The target was a winged helix-turn-helix transcriptional regulator from Myroides.

Target sequence: MAKSDEKTTKCPAEELLKTLGGKWKVHIIHITEEEPKRFRDYMRLLEGANKQSVSVALKELEEDGFLIKSVIKERPLHIEYSLTERAKLVIPVLDNLYNALQVT

Starting nanobody, numbered sequentially along the chain: QVQLVESGGGLVQAGGSLRLSCAASGSTSSIFIMGWYRQAPGKERELVAAIQLAIGSPYYADSVKGRFTISRDNAKNTVYLQMNSLKPEDTAVYYCAALLSPGGPLYWGQGTQVTVSS

A model of the two together, with the target as the first chain:
């Protein structure tokens, strides 16, 4: 009976899973951590991904405020994706999950 | 609405220490993560340290691991950054940030200057 006062109103893990639980999203965030990336980088680094699922994940991450899509040049078209400051703060939570799943 | 007030910046010689504070006020009961960013002149703002307020789990950028410690006092809605073994490259404006939920608003403090002289 100890969960009624705080846990029901403060569940950041549930919100995180609802927001970032879609296919490829966590991987995309980690891939983008050190530097901006192009669509082709995600296709190269996400083994088994198809273009449609990566495109959907990138769009949703942008709409949800985790990625910034930047047009660097229009001719030839050069688009990069980078992390928002929100995404950078959330990375510690993702790293904790990743580390908890890694047996050393 | 959350307001963040940083304090504790200043001038210190290399090898010295400073302790930054960030006090949160307003609708603070739902703050998910608080963190410290820094921005040196001509450089992009970078995340230095962060802490999940409910569980106290800290994060550190590689450049400050072992030298900086983030901590919290949830009763005061305040986080601290203890900065030890300071180097000239730590010179920057340090900003406190708070995130209320993964998709929620991100709030910023005004910044506090840290200057490390050699």
């Amino acid at each position: 009976m100890a969960k009624s006062d705080e846990k029901t109103t403060k569940c950041p893990a549930e919100e995180l899973l609802k927001t970032l639980g879609g296919k490829w999203k966590v991987h995309i965030i980690h891939i983008t951590e050190e530097e901006p990336k192009r669509f082709r980088d995600y296709m190269r680094l996400l083994e088994g991904a198809n273009k449609q699922s990566v495109s959907v994940a990138l769009k949703e991450l942008e709409e949800d405020g985790f990625l910034i899509k930047s047009v660097i040049k229009e001719r030839p078209l050069h688009i990069e994706y980078s992390l928002t400051e929100r995404a950078k703060l959330v990375i510690p939570v993702l790293d904790n999950l990743y580390n908890a799943l890694q047996v050393t | 609405q959350v307001q963040l007030v940083e304090s504790g910046g200043g001038l210190v010689q290399a090898g010295g220490s400073l302790r930054l504070s960030c006090a949160a006020s307003g609708s603070t009961s739902s703050i998910f993560i608080m963190g410290w960013y820094r921005q040196a002149p001509g450089k992009e703002r970078e995340l230095v340290a962060a802490i999940q307020l409910a569980i106290g789990s800290p994060y550190y950028a590689d450049s400050v691991k072992g030298r900086f410690t983030i901590s919290r006092d949830n009763a005061k809605n305040t986080v601290y950054l203890q900065m030890n073994s300071l180097k000239p490259e730590d010179t920057a404006v340090y900003y406190c940030a708070a995130l209320l939920s993964p998709g929620g608003p991100l709030y910023w403090g005004q910044g506090t200057q840290v200057t490390v002289s050699s």

All structures and effects described here were computed, and none was measured by experiment.

## Variant 1

Ser101Pro and Gly104Thr, in the binder's CDR3, produced weaker predicted binding than the starting design. Ser101 had grazed target Glu15, and the Gly104 backbone had hydrogen-bonded to target Arg86. The variant could not be placed reliably on the target, so its contacts were unknown. It was dropped.

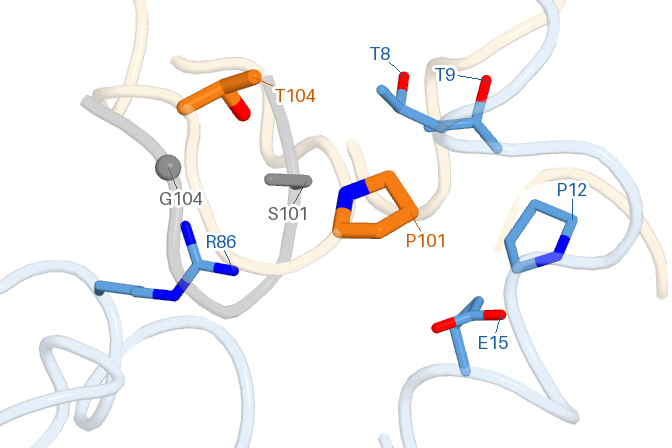
Ser101Pro and Gly104Thr near target Glu15 and Arg86, with old side chains gray, new ones orange and target residues blue. Dashes in these pictures mark polar contacts in a single prediction; the text counts only contacts that most of the models share.

## Variant 2

In the presence of Gln52Asp, Leu53Ile and Pro58Thr, all in CDR2, modelled binding appeared diminished. Only Gln52 had made steady contact, against target Val93. A charged aspartate may have suited that nonpolar neighbor poorly, but the new arrangement was uncertain. The starting design stayed.

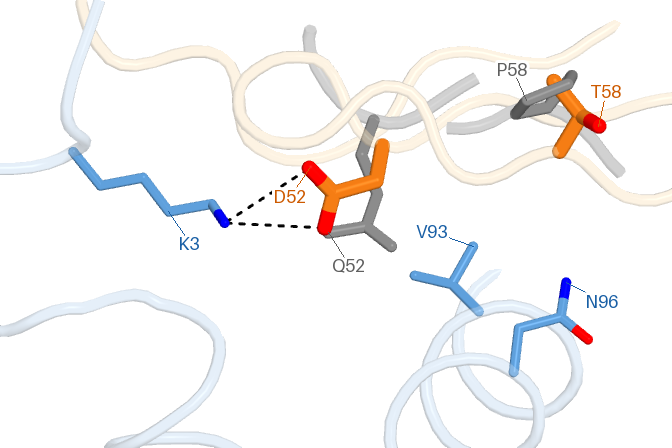
Gln52Asp and Pro58Thr with target Val93 and Asn96.

## Variant 3

After Gly35His, Tyr59Ser and Leu99Met, one in each CDR, the binder was predicted to bind far more loosely, and none was kept. Gly35 had skimmed target Leu89, Tyr59 had rested on target Pro92, and Leu99 had met target Arg86 and Leu89. No dependable complex emerged, although serine plausibly lacked the surface that an aromatic ring offers a proline.

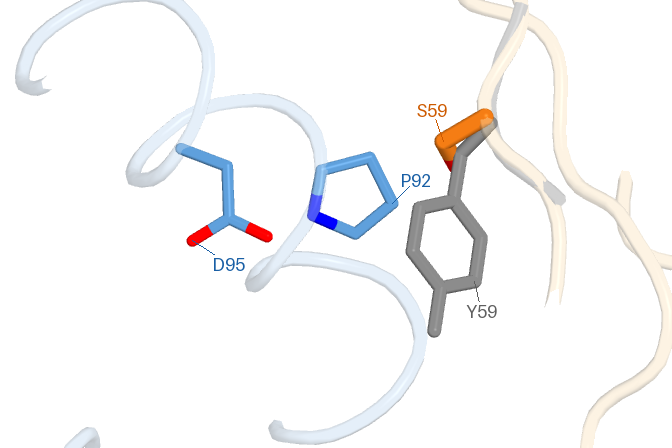
Tyr59Ser, laid onto the earlier design's pose, with target Pro92 and Asp95.

## Variant 4

Tyr59Arg and Leu99Phe produced weaker computed binding and were discarded. The binder's position was unresolved. Arginine may have matched target Pro92 less well than tyrosine had, or phenylalanine may have fitted poorly where leucine had met target Arg86 and Leu89.

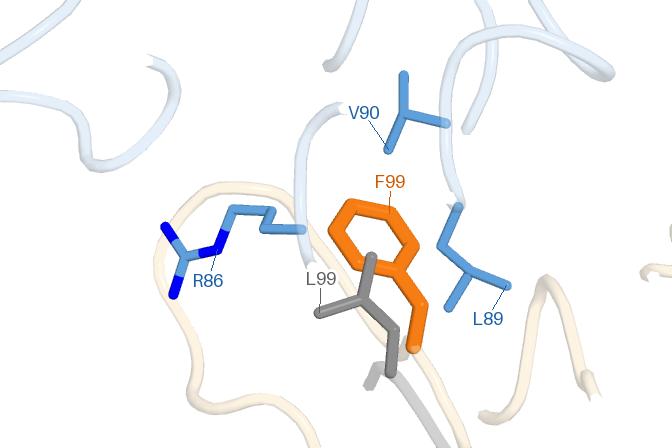
Leu99Phe with target Arg86, Leu89 and Val90.

## Variant 5

With Ser101Gly and Gly104Leu in CDR3, predicted binding appeared diminished, and the starting design stayed. The structure was too uncertain to show whether the contacts with target Glu15 and Arg86 survived. Glycine at 101 might have loosened the loop, but neither replacement was tested alone.

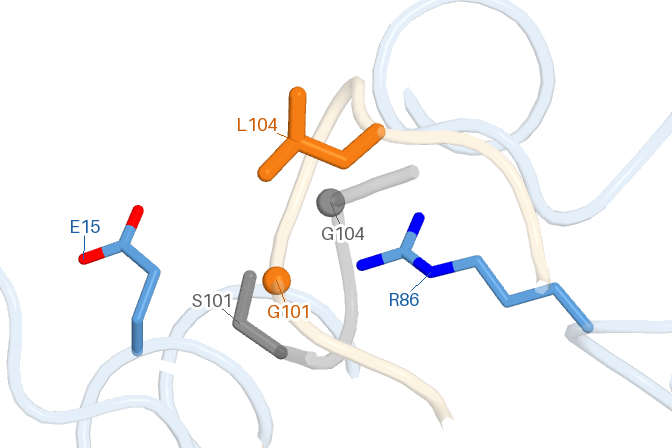
Ser101Gly and Gly104Leu with target Glu15 and Arg86.

## Variant 6

After Gly35Ser in CDR1 and Leu106Phe in CDR3, the binder was expected to bind about as before, and neither was adopted. Ser35, like glycine, only brushed target Leu89. Phe106 kept leucine's contact with target Glu85 and also reached Arg86 and Leu89.

Changes in the binder's framework may have offset that gain. Trp108 lost target Glu85, while Tyr37 lost target Leu89 and moved its hydrogen bond from the Glu85 backbone to the side chain.

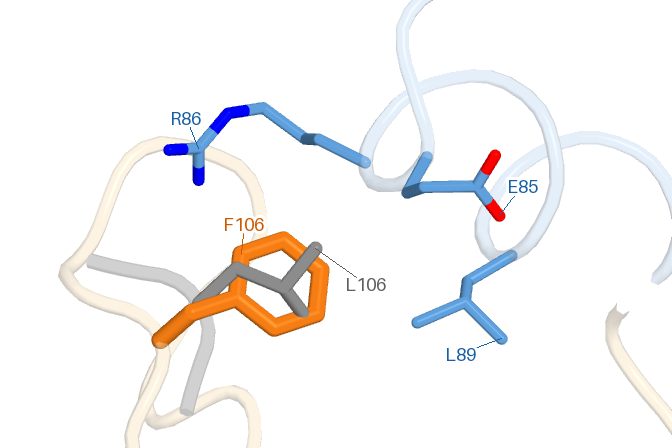
Leu106Phe with target Glu85, Arg86 and Leu89.

## Variant 7

Phe32Trp in CDR1 and Ser101Arg in CDR3 produced far tighter predicted binding, and this became the best design so far. Trp32 lay against target Pro12 and Val93 as phenylalanine had, with a larger ring system. Where serine had scarcely reached target Glu15, Arg101 lay along it and formed a salt bridge. Binder Tyr37 lost contact with target Leu89. Broader nonpolar burial, charge pairing or both could have explained the gain.

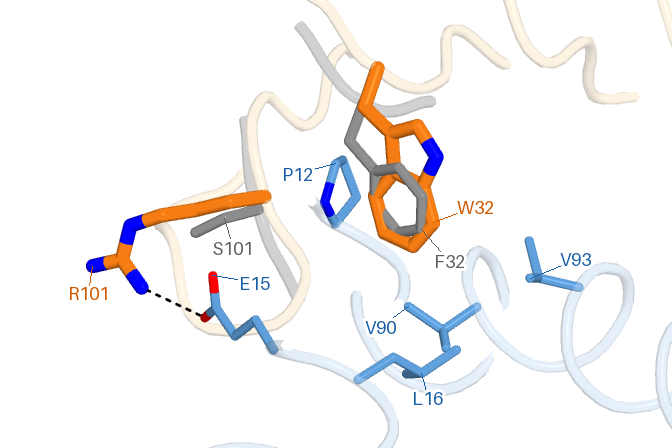
Phe32Trp and Ser101Arg with target Pro12, Glu15 and Val93.

## Variant 8

In the presence of Tyr59Trp, Leu99Glu and Gly104Glu, modelled binding appeared greatly diminished relative to variant 7, which was retained. The old residues had contacted target Pro92, Arg86 and Leu89, and the new ones could not be located reliably. Although glutamate can pair with arginine, a charge at 99 may have been costly beside the nonpolar target Leu89.

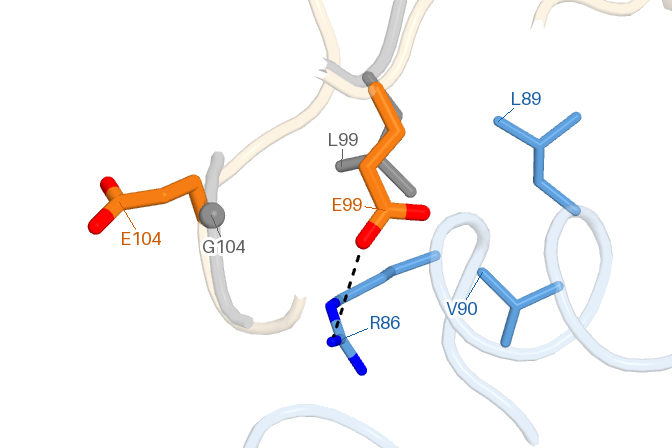
Leu99Glu and Gly104Glu with target Arg86, Leu89 and Val90.

## Variant 9

After Gly103Leu and Gly104Leu in CDR3, the binder was predicted to bind tighter, and both were carried forward. Leu103 kept glycine's backbone hydrogen bond to target Glu15, lost the one to Arg86, and settled against target Glu15, Thr19 and Asp64. Leu104 preserved its backbone bond to target Arg86, and binder Arg101 gained contact with target Lys10.

The added packing at 103 was a plausible cause. Gly104Leu had also appeared in the weaker variant 5, so the outcome seemed to depend on what accompanied it.

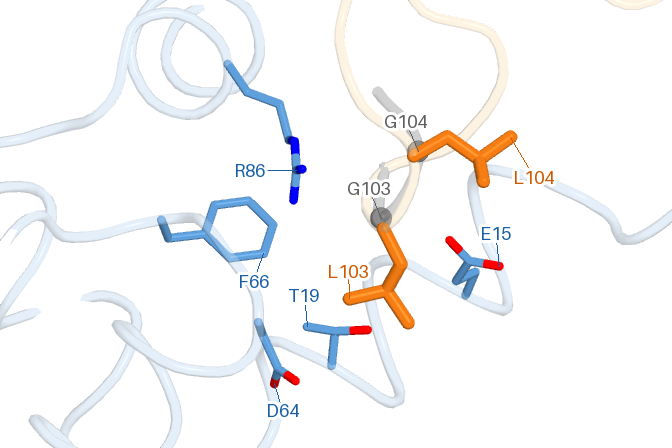
Gly103Leu and Gly104Leu with target Glu15, Thr19, Asp64 and Arg86.

## Variant 10

Gln52Glu and Leu53Ile in CDR2, with Leu103Lys in CDR3, produced tighter computed binding, and this became the best design so far. Lys103 gave up target Glu15 but stayed against Thr19 and Asp64, adding a salt bridge to Asp64 and a backbone hydrogen bond to Arg86. Lysine seemed suited to the site, offering a hydrocarbon stem and a complementary charge.

Glu52 touched target Val93 less than glutamine had, and position 53 still made no steady contact. Binder Trp32 gained target Ala13 and Leu16, and binder Ile33 gained Val93. Binder Leu99 lost target Leu89, and binder Pro102 lost its backbone bond to Arg86. No single replacement could be credited.

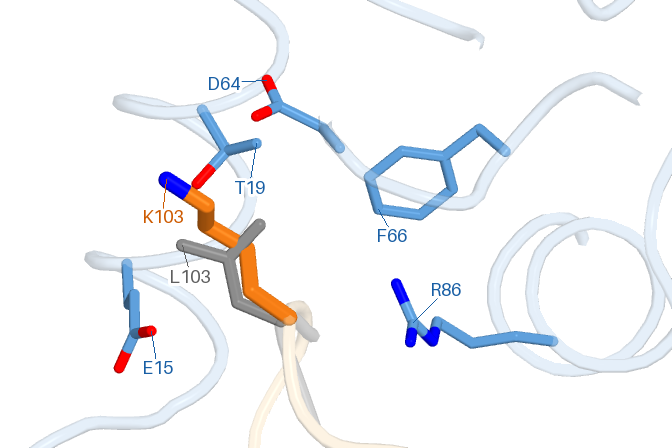
Leu103Lys with target Thr19, Asp64 and Arg86.

## Variant 11

With Ala50Leu and Tyr59Gln in CDR2 and Pro105Tyr in CDR3, predicted binding appeared sharply diminished, and all were dropped. Ala50 and Pro105 had only grazed target Leu89 and Arg86, respectively. Without a trustworthy structure, crowding by larger side chains and loss of the ring on target Pro92 remained conjectures.

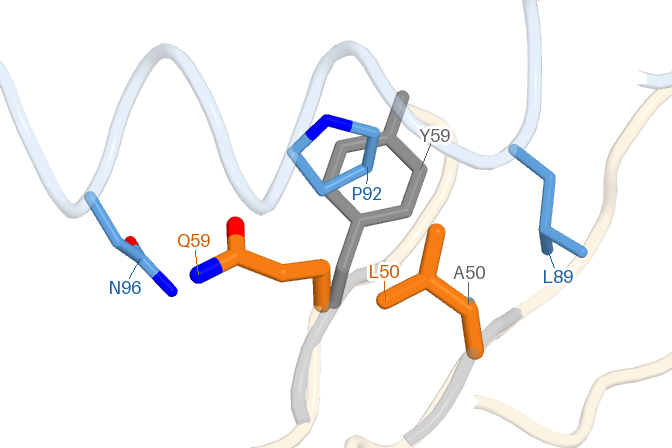
Ala50Leu and Tyr59Gln, laid onto the earlier design's pose, with target Leu89 and Pro92.

## Variant 12

After Trp32Met in CDR1 and Leu100Tyr in CDR3, the binder was expected to bind far more loosely, so variant 10 stayed. Trp32 had spanned target Pro12, Ala13, Leu16 and Val93, whereas Leu100 had hardly met Pro12. The new contacts were undetermined, but flexible methionine may have covered that patch less well than a broad ring.

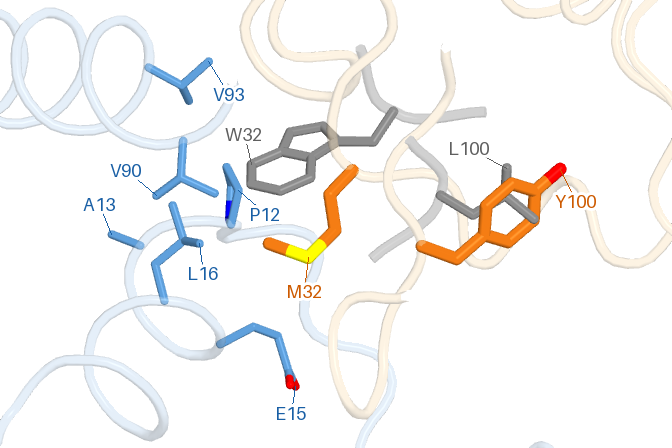
Trp32Met and Leu100Tyr with target Pro12, Ala13, Leu16 and Val93.

## Variant 13

Ile33Leu in CDR1 and Arg101Lys in CDR3 left predicted binding essentially unaltered and were not adopted. Leu33 matched isoleucine's contacts with target Leu89, Val90 and Val93. Lys101 only brushed target Glu15, losing arginine's salt bridge and its contact with Pro12, while binder Tyr37 lost target Leu89. That salt bridge therefore seemed dispensable, unless Leu33 compensated for it.

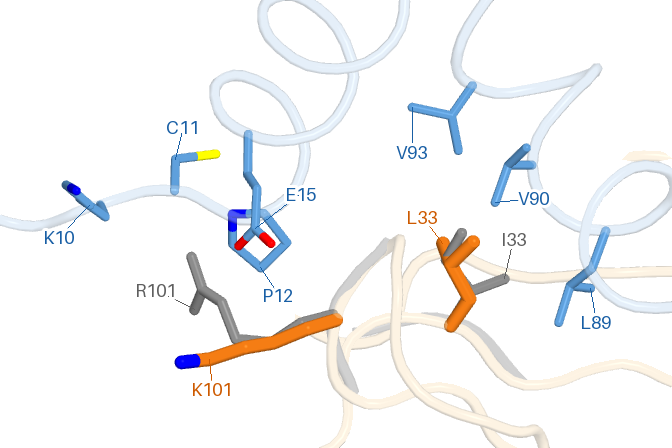
Ile33Leu and Arg101Lys with target Pro12, Glu15, Leu89, Val90 and Val93.

## Variant 14

In the presence of Trp32Leu, Pro102Val and Leu106Asp, modelled binding appeared greatly diminished, and none was kept. In CDR3, Pro102 had nestled against target Pro12, Glu15 and Leu16, and Leu106 against target Glu85 and Arg86. The complex was unresolved. Possible causes included losing the ring at 32, relaxing the loop at 102, and placing an acid beside target Glu85.

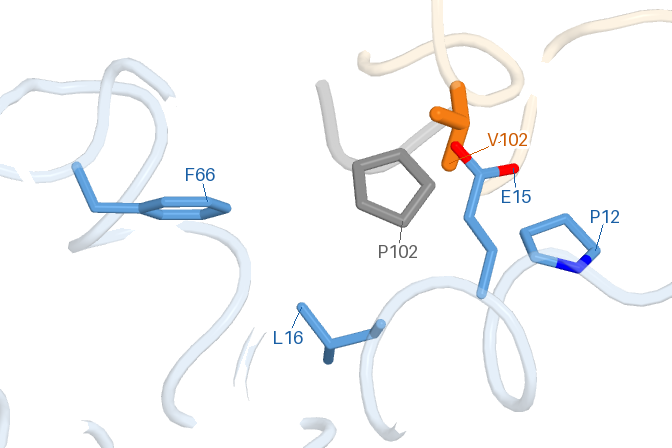
Pro102Val, laid onto the earlier design's pose, with target Pro12, Glu15 and Leu16.

## Variant 15

After Gly35Arg in CDR1 and Pro102Leu in CDR3, the binder was predicted to bind far more loosely, and both were discarded. Its placement was unreliable. Arginine may have been too bulky near target Leu89, where glycine and serine had fitted, or leucine may have disturbed the fit that proline had made against target Pro12, Glu15 and Leu16.

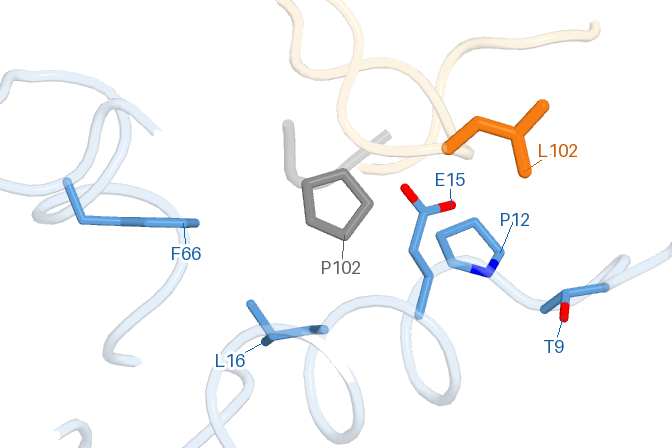
Pro102Leu, laid onto the earlier design's pose, with target Pro12, Glu15 and Leu16.

## Variant 16

Ile33Met in CDR1 and Leu106Tyr in CDR3 produced far weaker computed binding and were dropped. Ile33 had covered target Leu89, Val90 and Val93, and Leu106 had met target Glu85 and Arg86. With no dependable new structure, the contacts did not explain the loss, particularly as the similar Phe106 had been tolerated in variant 6.

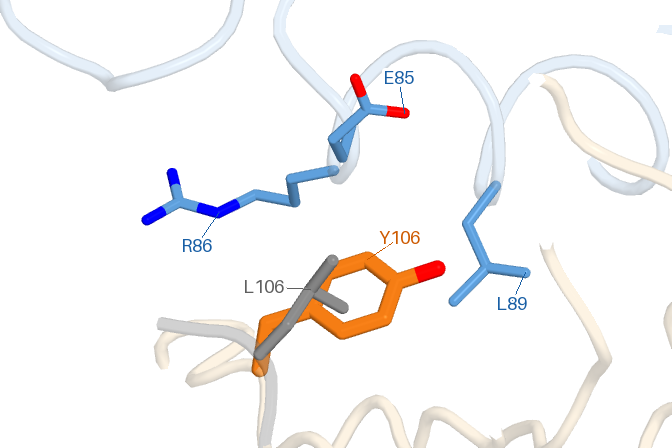
Leu106Tyr, laid onto the earlier design's pose, with target Glu85, Arg86 and Leu89.

## What the predictions favored

Variant 10 was the best overall, with far tighter predicted binding than the start. It carried Phe32Trp, Gln52Glu, Leu53Ile, Ser101Arg, Gly103Lys and Gly104Leu.

Final sequence: QVQLVESGGGLVQAGGSLRLSCAASGSTSSIWIMGWYRQAPGKERELVAAIEIAIGSPYYADSVKGRFTISRDNAKNTVYLQMNSLKPEDTAVYYCAALLRPKLPLYWGQGTQVTVSS

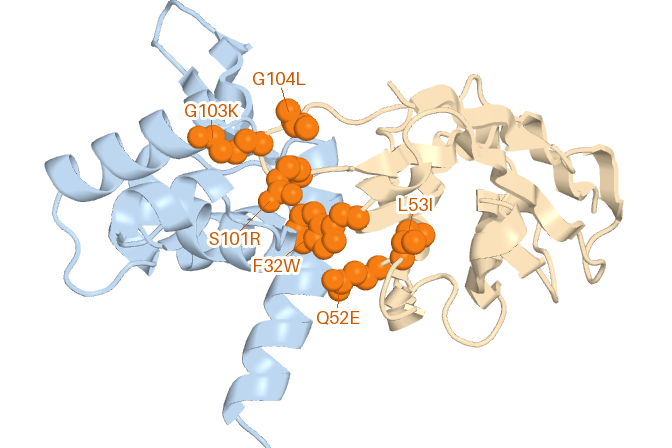
The final complex, with the target pale blue, the binder pale orange and side chains that differ from the start as orange spheres.

The predictions favored nonpolar cover for the target's helices. That meant a broad aromatic at binder position 32 over target Pro12, Ala13, Leu16 and Val93, and isoleucine or leucine at 33 against target Leu89, Val90 and Val93. They also favored keeping Tyr59 on target Pro92, Leu99 on target Arg86 and Pro102 against target Pro12, Glu15 and Leu16.

Around this core, they favored long, positive side chains at 101 and 103, facing target Glu15 and Asp64, and CDR3 backbone hydrogen bonds to target Arg86. Binder Leu106 and framework Tyr37, Arg45, Leu47 and Trp108 covered the target's stretch from Glu85 to Leu89.

Predicted binding fell in every variant that replaced binder Tyr59, Leu99 or Pro102, removed the aromatic at 32, put a large residue at 35 or put an acid at 106. Those replacements always came with others, so each was a risk to avoid rather than an isolated cause.